Interviewer: The target is a glycosyltransferase family 2 protein from Glutamicibacter arilaitensis.

Its sequence is: MRKAVKSTMTLIPGRISVVIPAYNQEAYICDALSSLVRQKLGRWELEVLVVDDASDDQTAALVRSYQDQLPGLKLISLTENAGVSAARNAGLEQATGEYFTFLDPDDWYSPSTWKRWPNP

The starting minibinder is: LSEELLNSPPMEFVKKLAELLRARGYEVAIAVMVVEDPETGKELDQYALYVRREGASSSEPFEPIEVASDDPEEIRRRMREAVEEFLRRQ

Structure prediction before any mutation:
Amino acid sequence: MRKAVKSTMTLIPGRISVVIPAYNQEAYICDALSSLVRQKLGRWELEVLVVDDASDDQTAALVRSYQDQLPGLKLISLTENAGVSAARNAGLEQATGEYFTFLDPDDWYSPSTWKRWPNP
Amino acid sequence: LSEELLNSPPMEFVKKLAELLRARGYEVAIAVMVVEDPETGKELDQYALYVRREGASSSEPFEPIEVASDDPEEIRRRMREAVEEFLRRQ
């Protein structure tokens, strides 16, 4: 079976992809996602990609509960724990924004983090 | 885009560096973030180019080339130098 290699990614102007690697982060993930809900984006569009590194706690369920508050939210579930570097890489493979950033689940952004960046 | 973007070139400069790397056969993702200087507590703009040879397997990690500063000229200078060093190592 041949698989077509998608070698050309079309990056979407004005979109920032936030890649969140998560493993057993039920204690922190809601605060991280809530900080993104509160962001003042100006004209930037946000794509949020949580990479669930095979958590066995409530991490994935909590992420799914944010779908209505973060319309660009995607949950990428790995089938086995592969570590933070692998989770970050998986998020980068799926990211479609012209720019990206990492956000660790035990971290957060101030409400004005991207407001000062140029319009897309 | 705002005139401030045109006169504050780090985002555009880093974008041009990414284009140059892509022309050289690299897959490049552009990272932007705000980080806090641990000494002063001041917010800095961080720019990074995450670089990988085009055609590498999905398991091969990207190598980061990153700079954080509150000085646009420092971002340009250090990013240019880091990209040049990256290319020399290839």

All structures and binding changes discussed here are computed predictions, not experimental observations.

In the first step, what consequence do p.Lys15Tyr, p.Val32Ile and p.Ser58Lys in the binder have for binding?

Designer: Predicted binding becomes weaker, so the starting design stays. Originally, binder Lys15 forms a salt bridge with target Glu98, binder Val32 packs against target Tyr99 and Trp117, and the backbone of binder Ser58 hydrogen-bonds to target Asn89. The variant cannot be placed reliably, and no single substitution can be blamed.

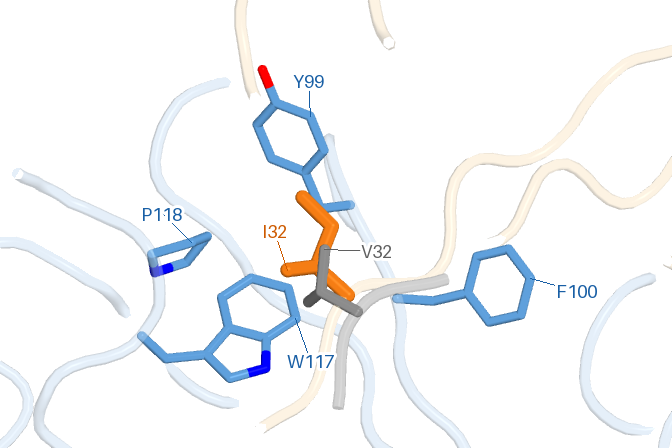
The site of p.Val32Ile, with the old side chain gray, the new one orange, and target Tyr99, Phe100, Trp117 and Pro118 blue. In every panel, a dashed line is a polar contact in that particular model; the description keeps to bonds found in a majority of the models.

Interviewer: Do p.Leu1Phe, p.Leu5Lys and p.Asp45Ala together hurt binding?

Designer: Yes, they hurt predicted binding and are dropped. Neither binder leucine has a steady target contact, while binder Asp45, on the second strand, pairs with target Arg116. Alanine cannot make that salt bridge, which may contribute, but the variant's position is uncertain.

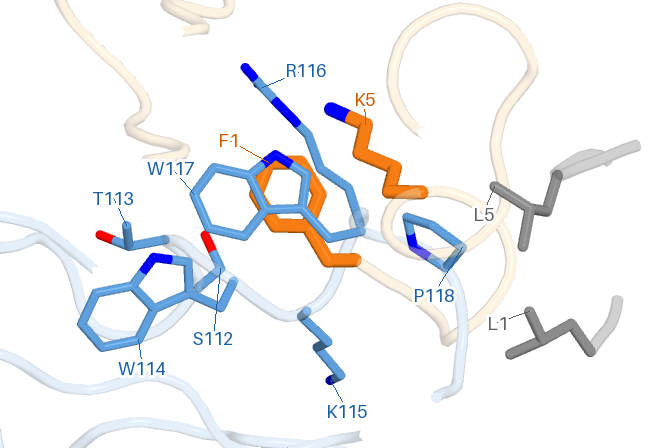
Substitutions p.Leu1Phe and p.Leu5Lys laid onto the earlier pose, with target residues Ser112 through Pro118.

Interviewer: Does the p.Asp45Glu variant bind more tightly than the best design so far?

Designer: No, modelled binding is weaker, and aspartate stays. Glutamate keeps the negative charge that suits target Arg116 but adds a methylene group. The extra reach and flexibility may fit poorly here, though there is no dependable structure to confirm it.

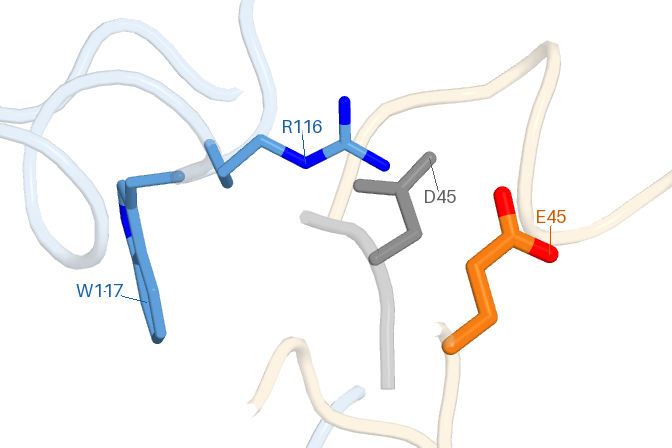
The site of p.Asp45Glu, with target Arg116 and Trp117.

Interviewer: Give a verdict on p.Arg52Tyr: tighter, looser or the same?

Designer: Far looser, by prediction, so it is set aside. Binder Arg52, also on the second strand, forms a salt bridge with Glu93 on a target helix. The variant has no convincing placement, but a neutral, rigid ring is plausibly a poor replacement for a flexible positive side chain facing a carboxylate.

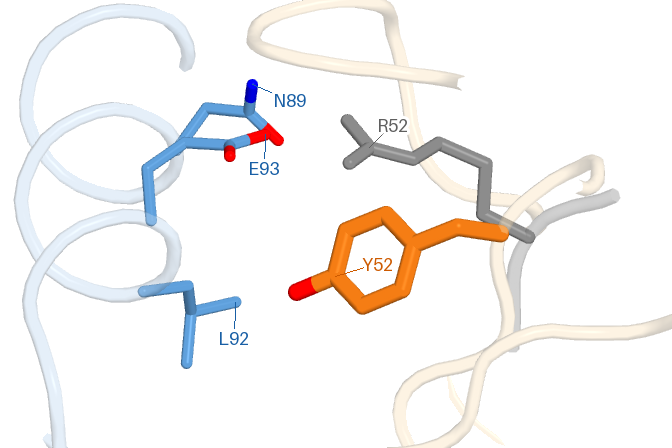
Substitution p.Arg52Tyr laid onto the earlier pose, with target Asn89, Leu92 and Glu93.

Interviewer: What does p.Met33Gln do to binding?

Designer: Predicted binding becomes stronger, making this the best design so far. Binder Met33, on the first strand, rests against target Thr101, whereas glutamine only grazes target Thr101, Phe102 and Trp117. The binder shifts, and its Val32 loses packing against target Tyr99. A polar amide may suit the edge of a target strand, but these contacts do not really explain the gain.

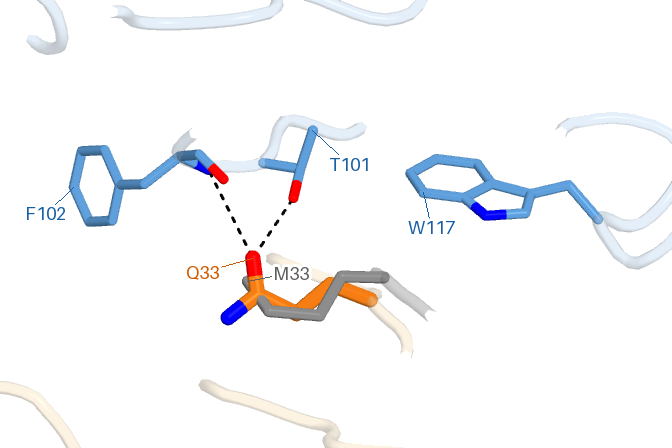
The site of p.Met33Gln, with target Thr101, Phe102 and Trp117.

Interviewer: Does combining p.Ala23Glu, p.Ile30Leu and p.Phe62Ile hurt?

Designer: Yes, computed binding suffers greatly, and none is kept. Binder Ala23 has no steady target partner. Binder Ile30, however, lies against target Tyr99 and pairs its backbone with target Phe100, while binder Phe62 covers target Met9 and Leu92. Reshaping either hydrophobic contact could be costly, but the effects cannot be separated and the new contacts are unknown.

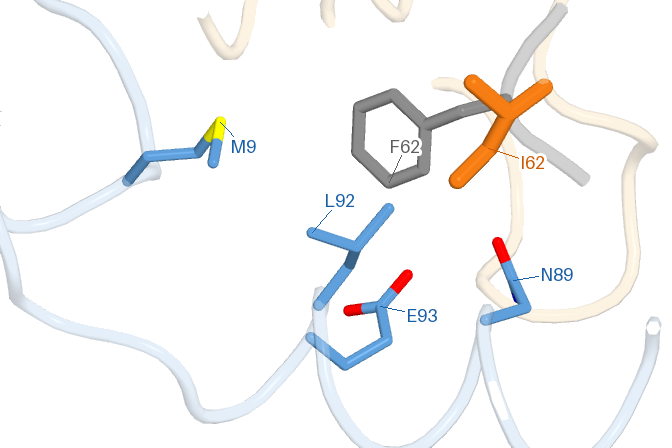
Substitution p.Phe62Ile laid onto the earlier pose, with target Met9, Asn89, Leu92 and Glu93.

Interviewer: Does the p.Ala31Gly variant hold the target more tightly than the best design so far?

Designer: Yes, it is predicted to bind more tightly, and it is carried forward. Binder Ala31, on the first strand, packs against target Phe100, which glycine hardly reaches. Elsewhere, binder Leu6 gains packing with target Tyr99 and binder Val34 with target Thr113, while binder Ser58 loses its hydrogen bond to target Asn89. Glycine usually destabilizes a strand, but removing the methyl group may let the surrounding surfaces settle together.

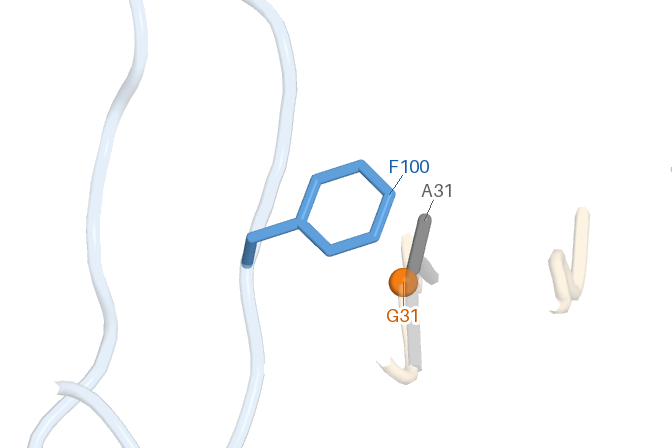
The site of p.Ala31Gly, with target Phe100.

Interviewer: Tighter, looser or the same for p.Ile30Tyr?

Designer: Much looser in the prediction, so isoleucine remains. Binder Ile30 supplies both packing against target Tyr99 and a backbone hydrogen bond with target Phe100. No trustworthy arrangement emerges with tyrosine. My inference is that the larger ring crowds a place where the two backbones need to meet.

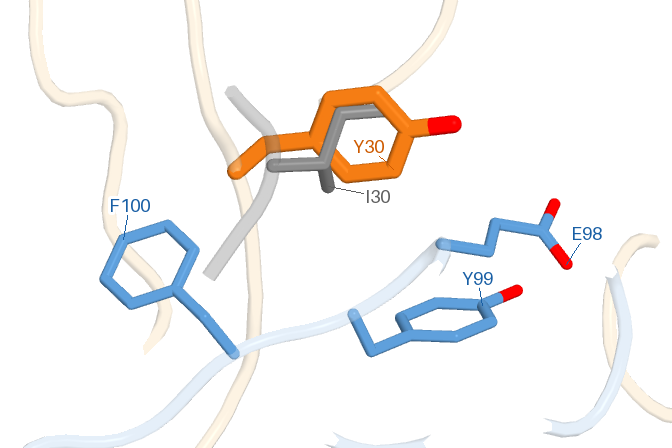
The site of p.Ile30Tyr, with target Glu98, Tyr99 and Phe100.

Interviewer: What consequence does p.Phe62Leu have?

Designer: Modelled binding becomes far weaker, and the substitution is discarded. Phe62, in a binder loop, packs against target Leu92 and hydrogen-bonds through its backbone to target Asn89. Leucine merely brushes both. As the binder moves, its Leu6 and Lys15 lose target Tyr99, and its Glu3 loses a salt bridge with target Arg43. The loop seems to need the reach and broad face of the ring, beyond simple hydrophobicity.

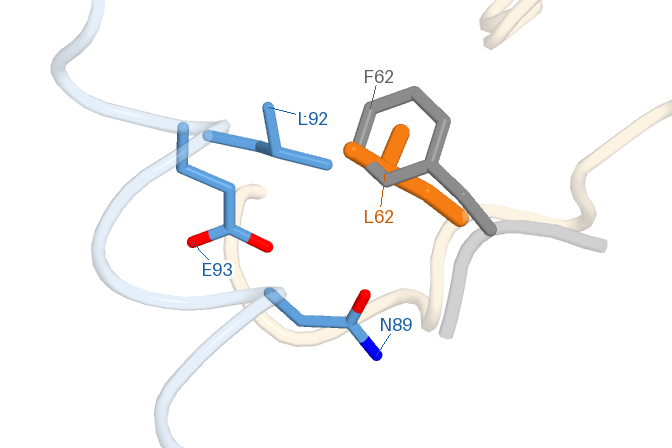
The site of p.Phe62Leu, with target Asn89, Leu92 and Glu93.

Interviewer: Is binding hurt by p.Leu1Asn, p.Ala29Val and p.Tyr50Phe together?

Designer: Yes, predicted binding falls sharply, so all are left behind. Beforehand, binder Leu1 skims target Pro118, binder Ala29 meets target Phe100, and binder Tyr50 lies across target Leu92, Phe100 and Phe102. Valine's added branching or the loss of tyrosine's hydroxyl could matter, but the variant has no reliable placement and the cause stays open.

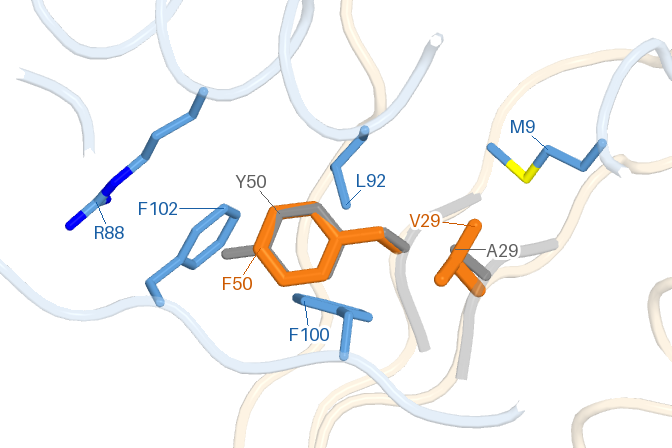
The sites of p.Tyr50Phe and p.Ala29Val, with target Met9, Arg88, Leu92, Phe100 and Phe102.

Interviewer: Does p.Glu43Asp give tighter binding than the best design so far?

Designer: No, computed binding is essentially unchanged, and glutamate stays. Binder Glu43, on the second strand, touches and hydrogen-bonds to target Ser112 at this stage. The shorter aspartate instead forms a salt bridge with target Lys115 in a shifted pose, while binder Val34 loses target Thr113. It looks like an even trade of contacts.

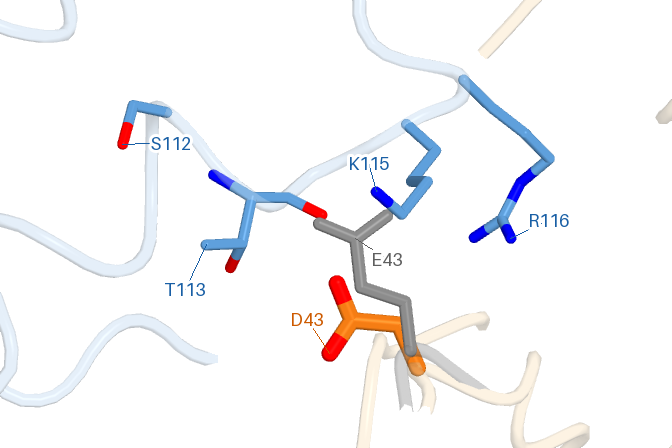
The site of p.Glu43Asp, with target Ser112, Thr113, Lys115 and Arg116.

Interviewer: What is the verdict on p.Arg52Gly?

Designer: Far looser binding is predicted, so arginine is retained. Glycine gives up the salt bridge to target Glu93 and finds no steady partner. The binder repositions, its Glu27 reaching target Lys6 while its Lys15 and Val34 lose target Tyr99 and Thr113, respectively. Both a large and a tiny neutral replacement fare badly, which suggests that the charge pair matters.

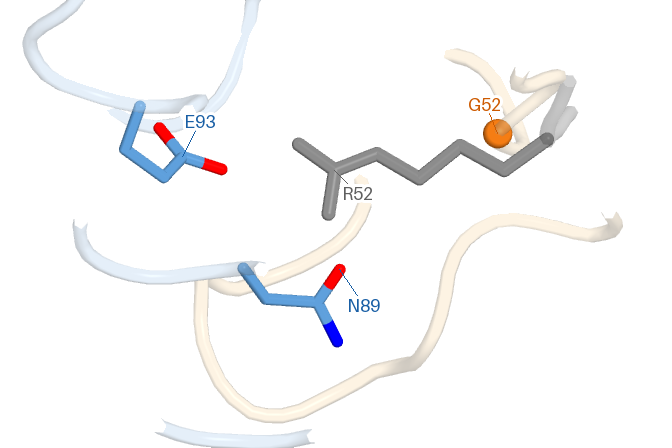
The site of p.Arg52Gly, with target Asn89 and Glu93.

Interviewer: How does p.Leu6Ile affect binding?

Designer: Predicted binding stays about the same, and the substitution is not adopted. Leu6, on the binder's first helix, nestles against target Ile16, Trp44 and Tyr99. Isoleucine makes no lasting contact, and binder Glu3 loses its salt bridge with target Arg43. Those interactions apparently contribute little overall.

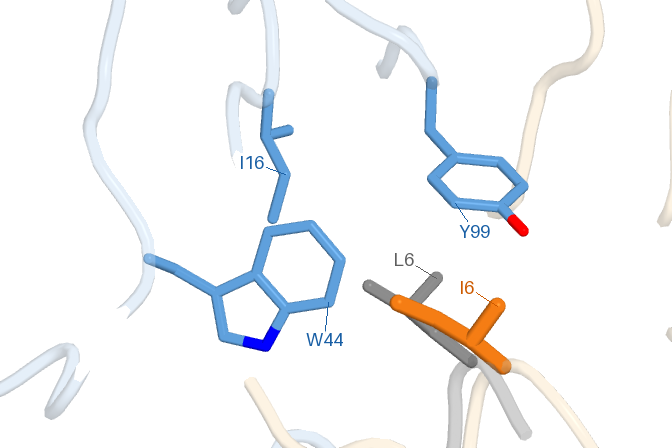
The site of p.Leu6Ile, with target Ile16, Trp44 and Tyr99.

Interviewer: Does p.Leu1His hurt binding?

Designer: No, modelled binding is essentially unchanged, so leucine stays. At the binder's amino terminus, Leu1 only grazes target Pro118, and histidine has no steady contact. The pose changes, separating binder Glu3 from target Arg43 and binder Val34 from target Thr113, which again suggests these contacts are dispensable.

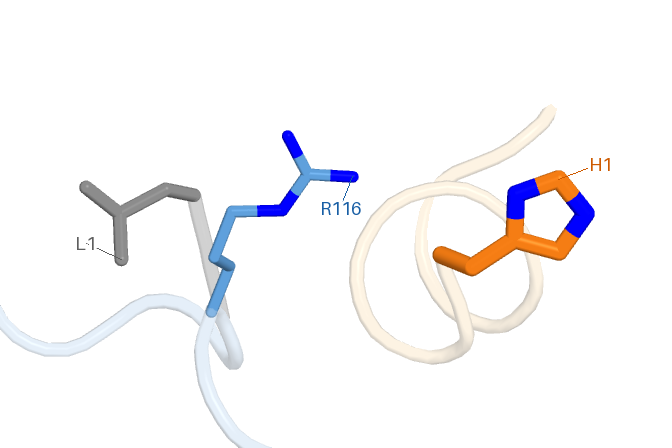
The site of p.Leu1His, with the old binder laid onto the new pose and target Arg116 drawn.

Interviewer: Does the p.Ala29Gln variant bind more tightly than the best design so far?

Designer: Yes, tighter binding is predicted, and it takes over as the best design so far. Binder Ala29, on the first strand, packs only against target Phe100. With a shift in pose, glutamine keeps that contact, reaches target Leu92 and hydrogen-bonds to its backbone. The likely advantage is that its methylene groups cover hydrophobic surface while its amide finds a polar partner.

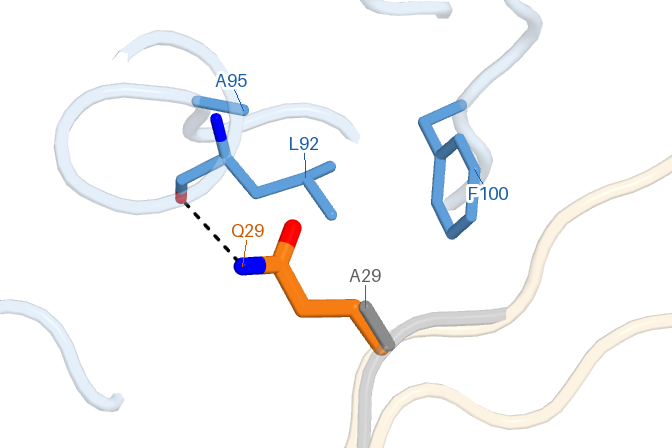
The site of p.Ala29Gln, with target Leu92, Ala95 and Phe100.

Interviewer: Is binding tighter, looser or the same with p.Pro61Lys?

Designer: Looser, as computed, and proline is kept. Pro61, in a binder loop, lightly touches target Asn89. Lysine packs against it more fully, but the binder moves, its Val32 leaving target Trp117 and its Asp45 losing the salt bridge to target Arg116. Proline's rigidity may help position the loop that carries binder Phe62.

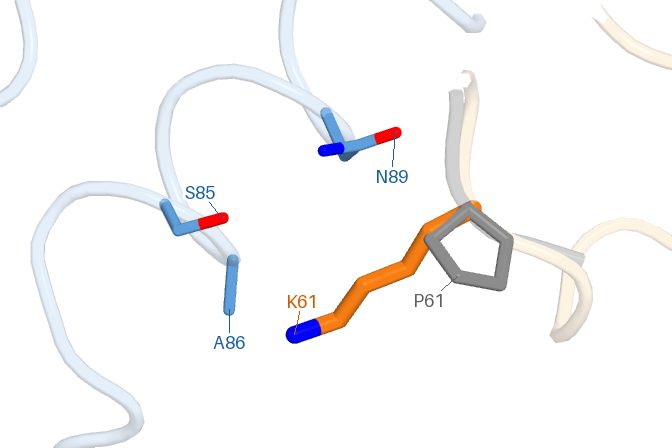
The site of p.Pro61Lys, with target Ser85, Ala86 and Asn89.

Interviewer: What consequence does p.Gln29Ile have for binding?

Designer: Predicted binding becomes far weaker, so glutamine remains. Isoleucine still contacts target Leu92 and Phe100, and in the altered pose both it and binder Phe62 reach target Met9. However, its side chain cannot hydrogen-bond to the backbone of target Leu92. Extra hydrophobic contact apparently cannot replace that bond, and branching near the backbone may also fit awkwardly.

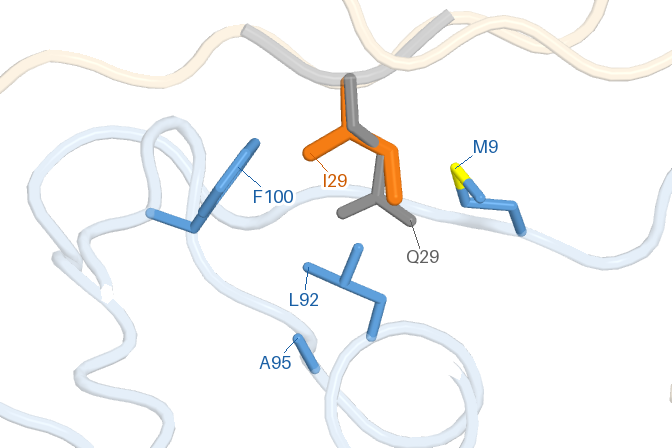
The site of p.Gln29Ile, with target Met9, Leu92, Ala95 and Phe100.

Interviewer: Do p.Glu43Leu, p.Gln46Gly and p.Glu84Ala together hurt binding?

Designer: No, they help predicted binding and are carried forward. Binder Glu43 by now forms a salt bridge with target Arg116, whereas leucine has no steady partner. Binder positions 46, on the second strand, and 84, on the third helix, lack steady target contacts before and after. The binder shifts and its Glu66 gains packing against target Trp117, while its Val32 loses that residue and its Val34 and Asp45 lose target Arg116. These contacts do not clearly explain the gain, and no one substitution can take the credit.

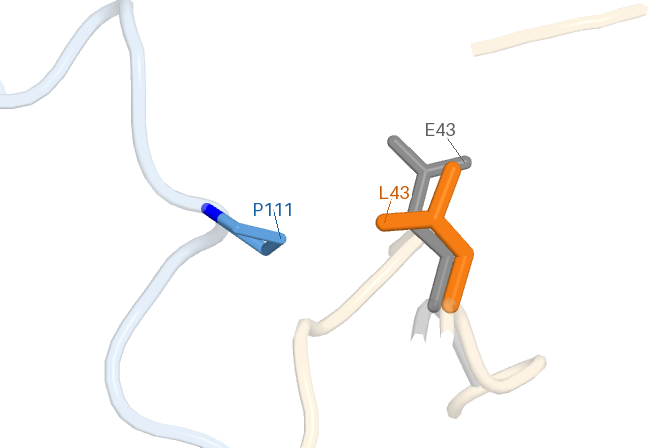
The site of p.Glu43Leu, with the old binder laid onto the new pose and target Pro111 drawn.

Interviewer: Which design is best overall?

Designer: It carries p.Ala29Gln, p.Ala31Gly, p.Met33Gln, p.Glu43Leu, p.Gln46Gly and p.Glu84Ala. It is predicted to bind far better than the starting design, with a confidently modelled interface.

Its sequence is: LSEELLNSPPMEFVKKLAELLRARGYEVQIGVQVVEDPETGKLLDGYALYVRREGASSSEPFEPIEVASDDPEEIRRRMREAVAEFLRRQ

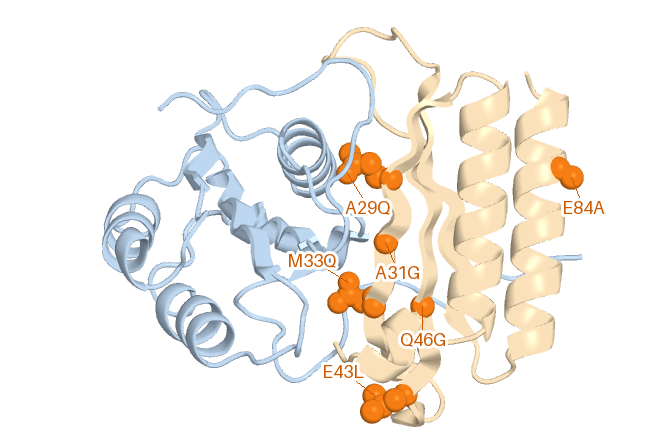
The whole final complex, with the target pale blue, the binder pale orange and the side chains that differ from the start as orange spheres.

Interviewer: What does this target want from a binder?

Designer: The predictions favor a binder strand paired with the target strand from Tyr99 to Phe102. Binder Ile30 and Val32 supply the backbone hydrogen bonds, with Ile30 also packing against target Tyr99, as binder Leu6, Met11 and Lys15 do. Along the binder strand, they favor glutamine at 29 to reach the backbone of target Leu92, glycine at 31 beside target Phe100, and glutamine at 33, which ends up hydrogen-bonded to the backbone of target Phe102 and packed against target Trp114.

Beside that strand, they favor a positive binder Arg52 opposite target Glu93 and an aromatic binder Phe62 against target Leu92, preceded by a rigid proline. Binder Tyr50 spans target Leu92, Phe100 and Phe102, although no step isolates its contribution.

In the binder, the predictions argue against tyrosine at 30, isoleucine at 29, glutamate at 45, neutral replacements at 52, lysine at 61 and a smaller aliphatic side chain at 62. Binder positions 1, 6 and 43 look more tolerant, and salt bridges to target Arg43 and Arg116 appear optional.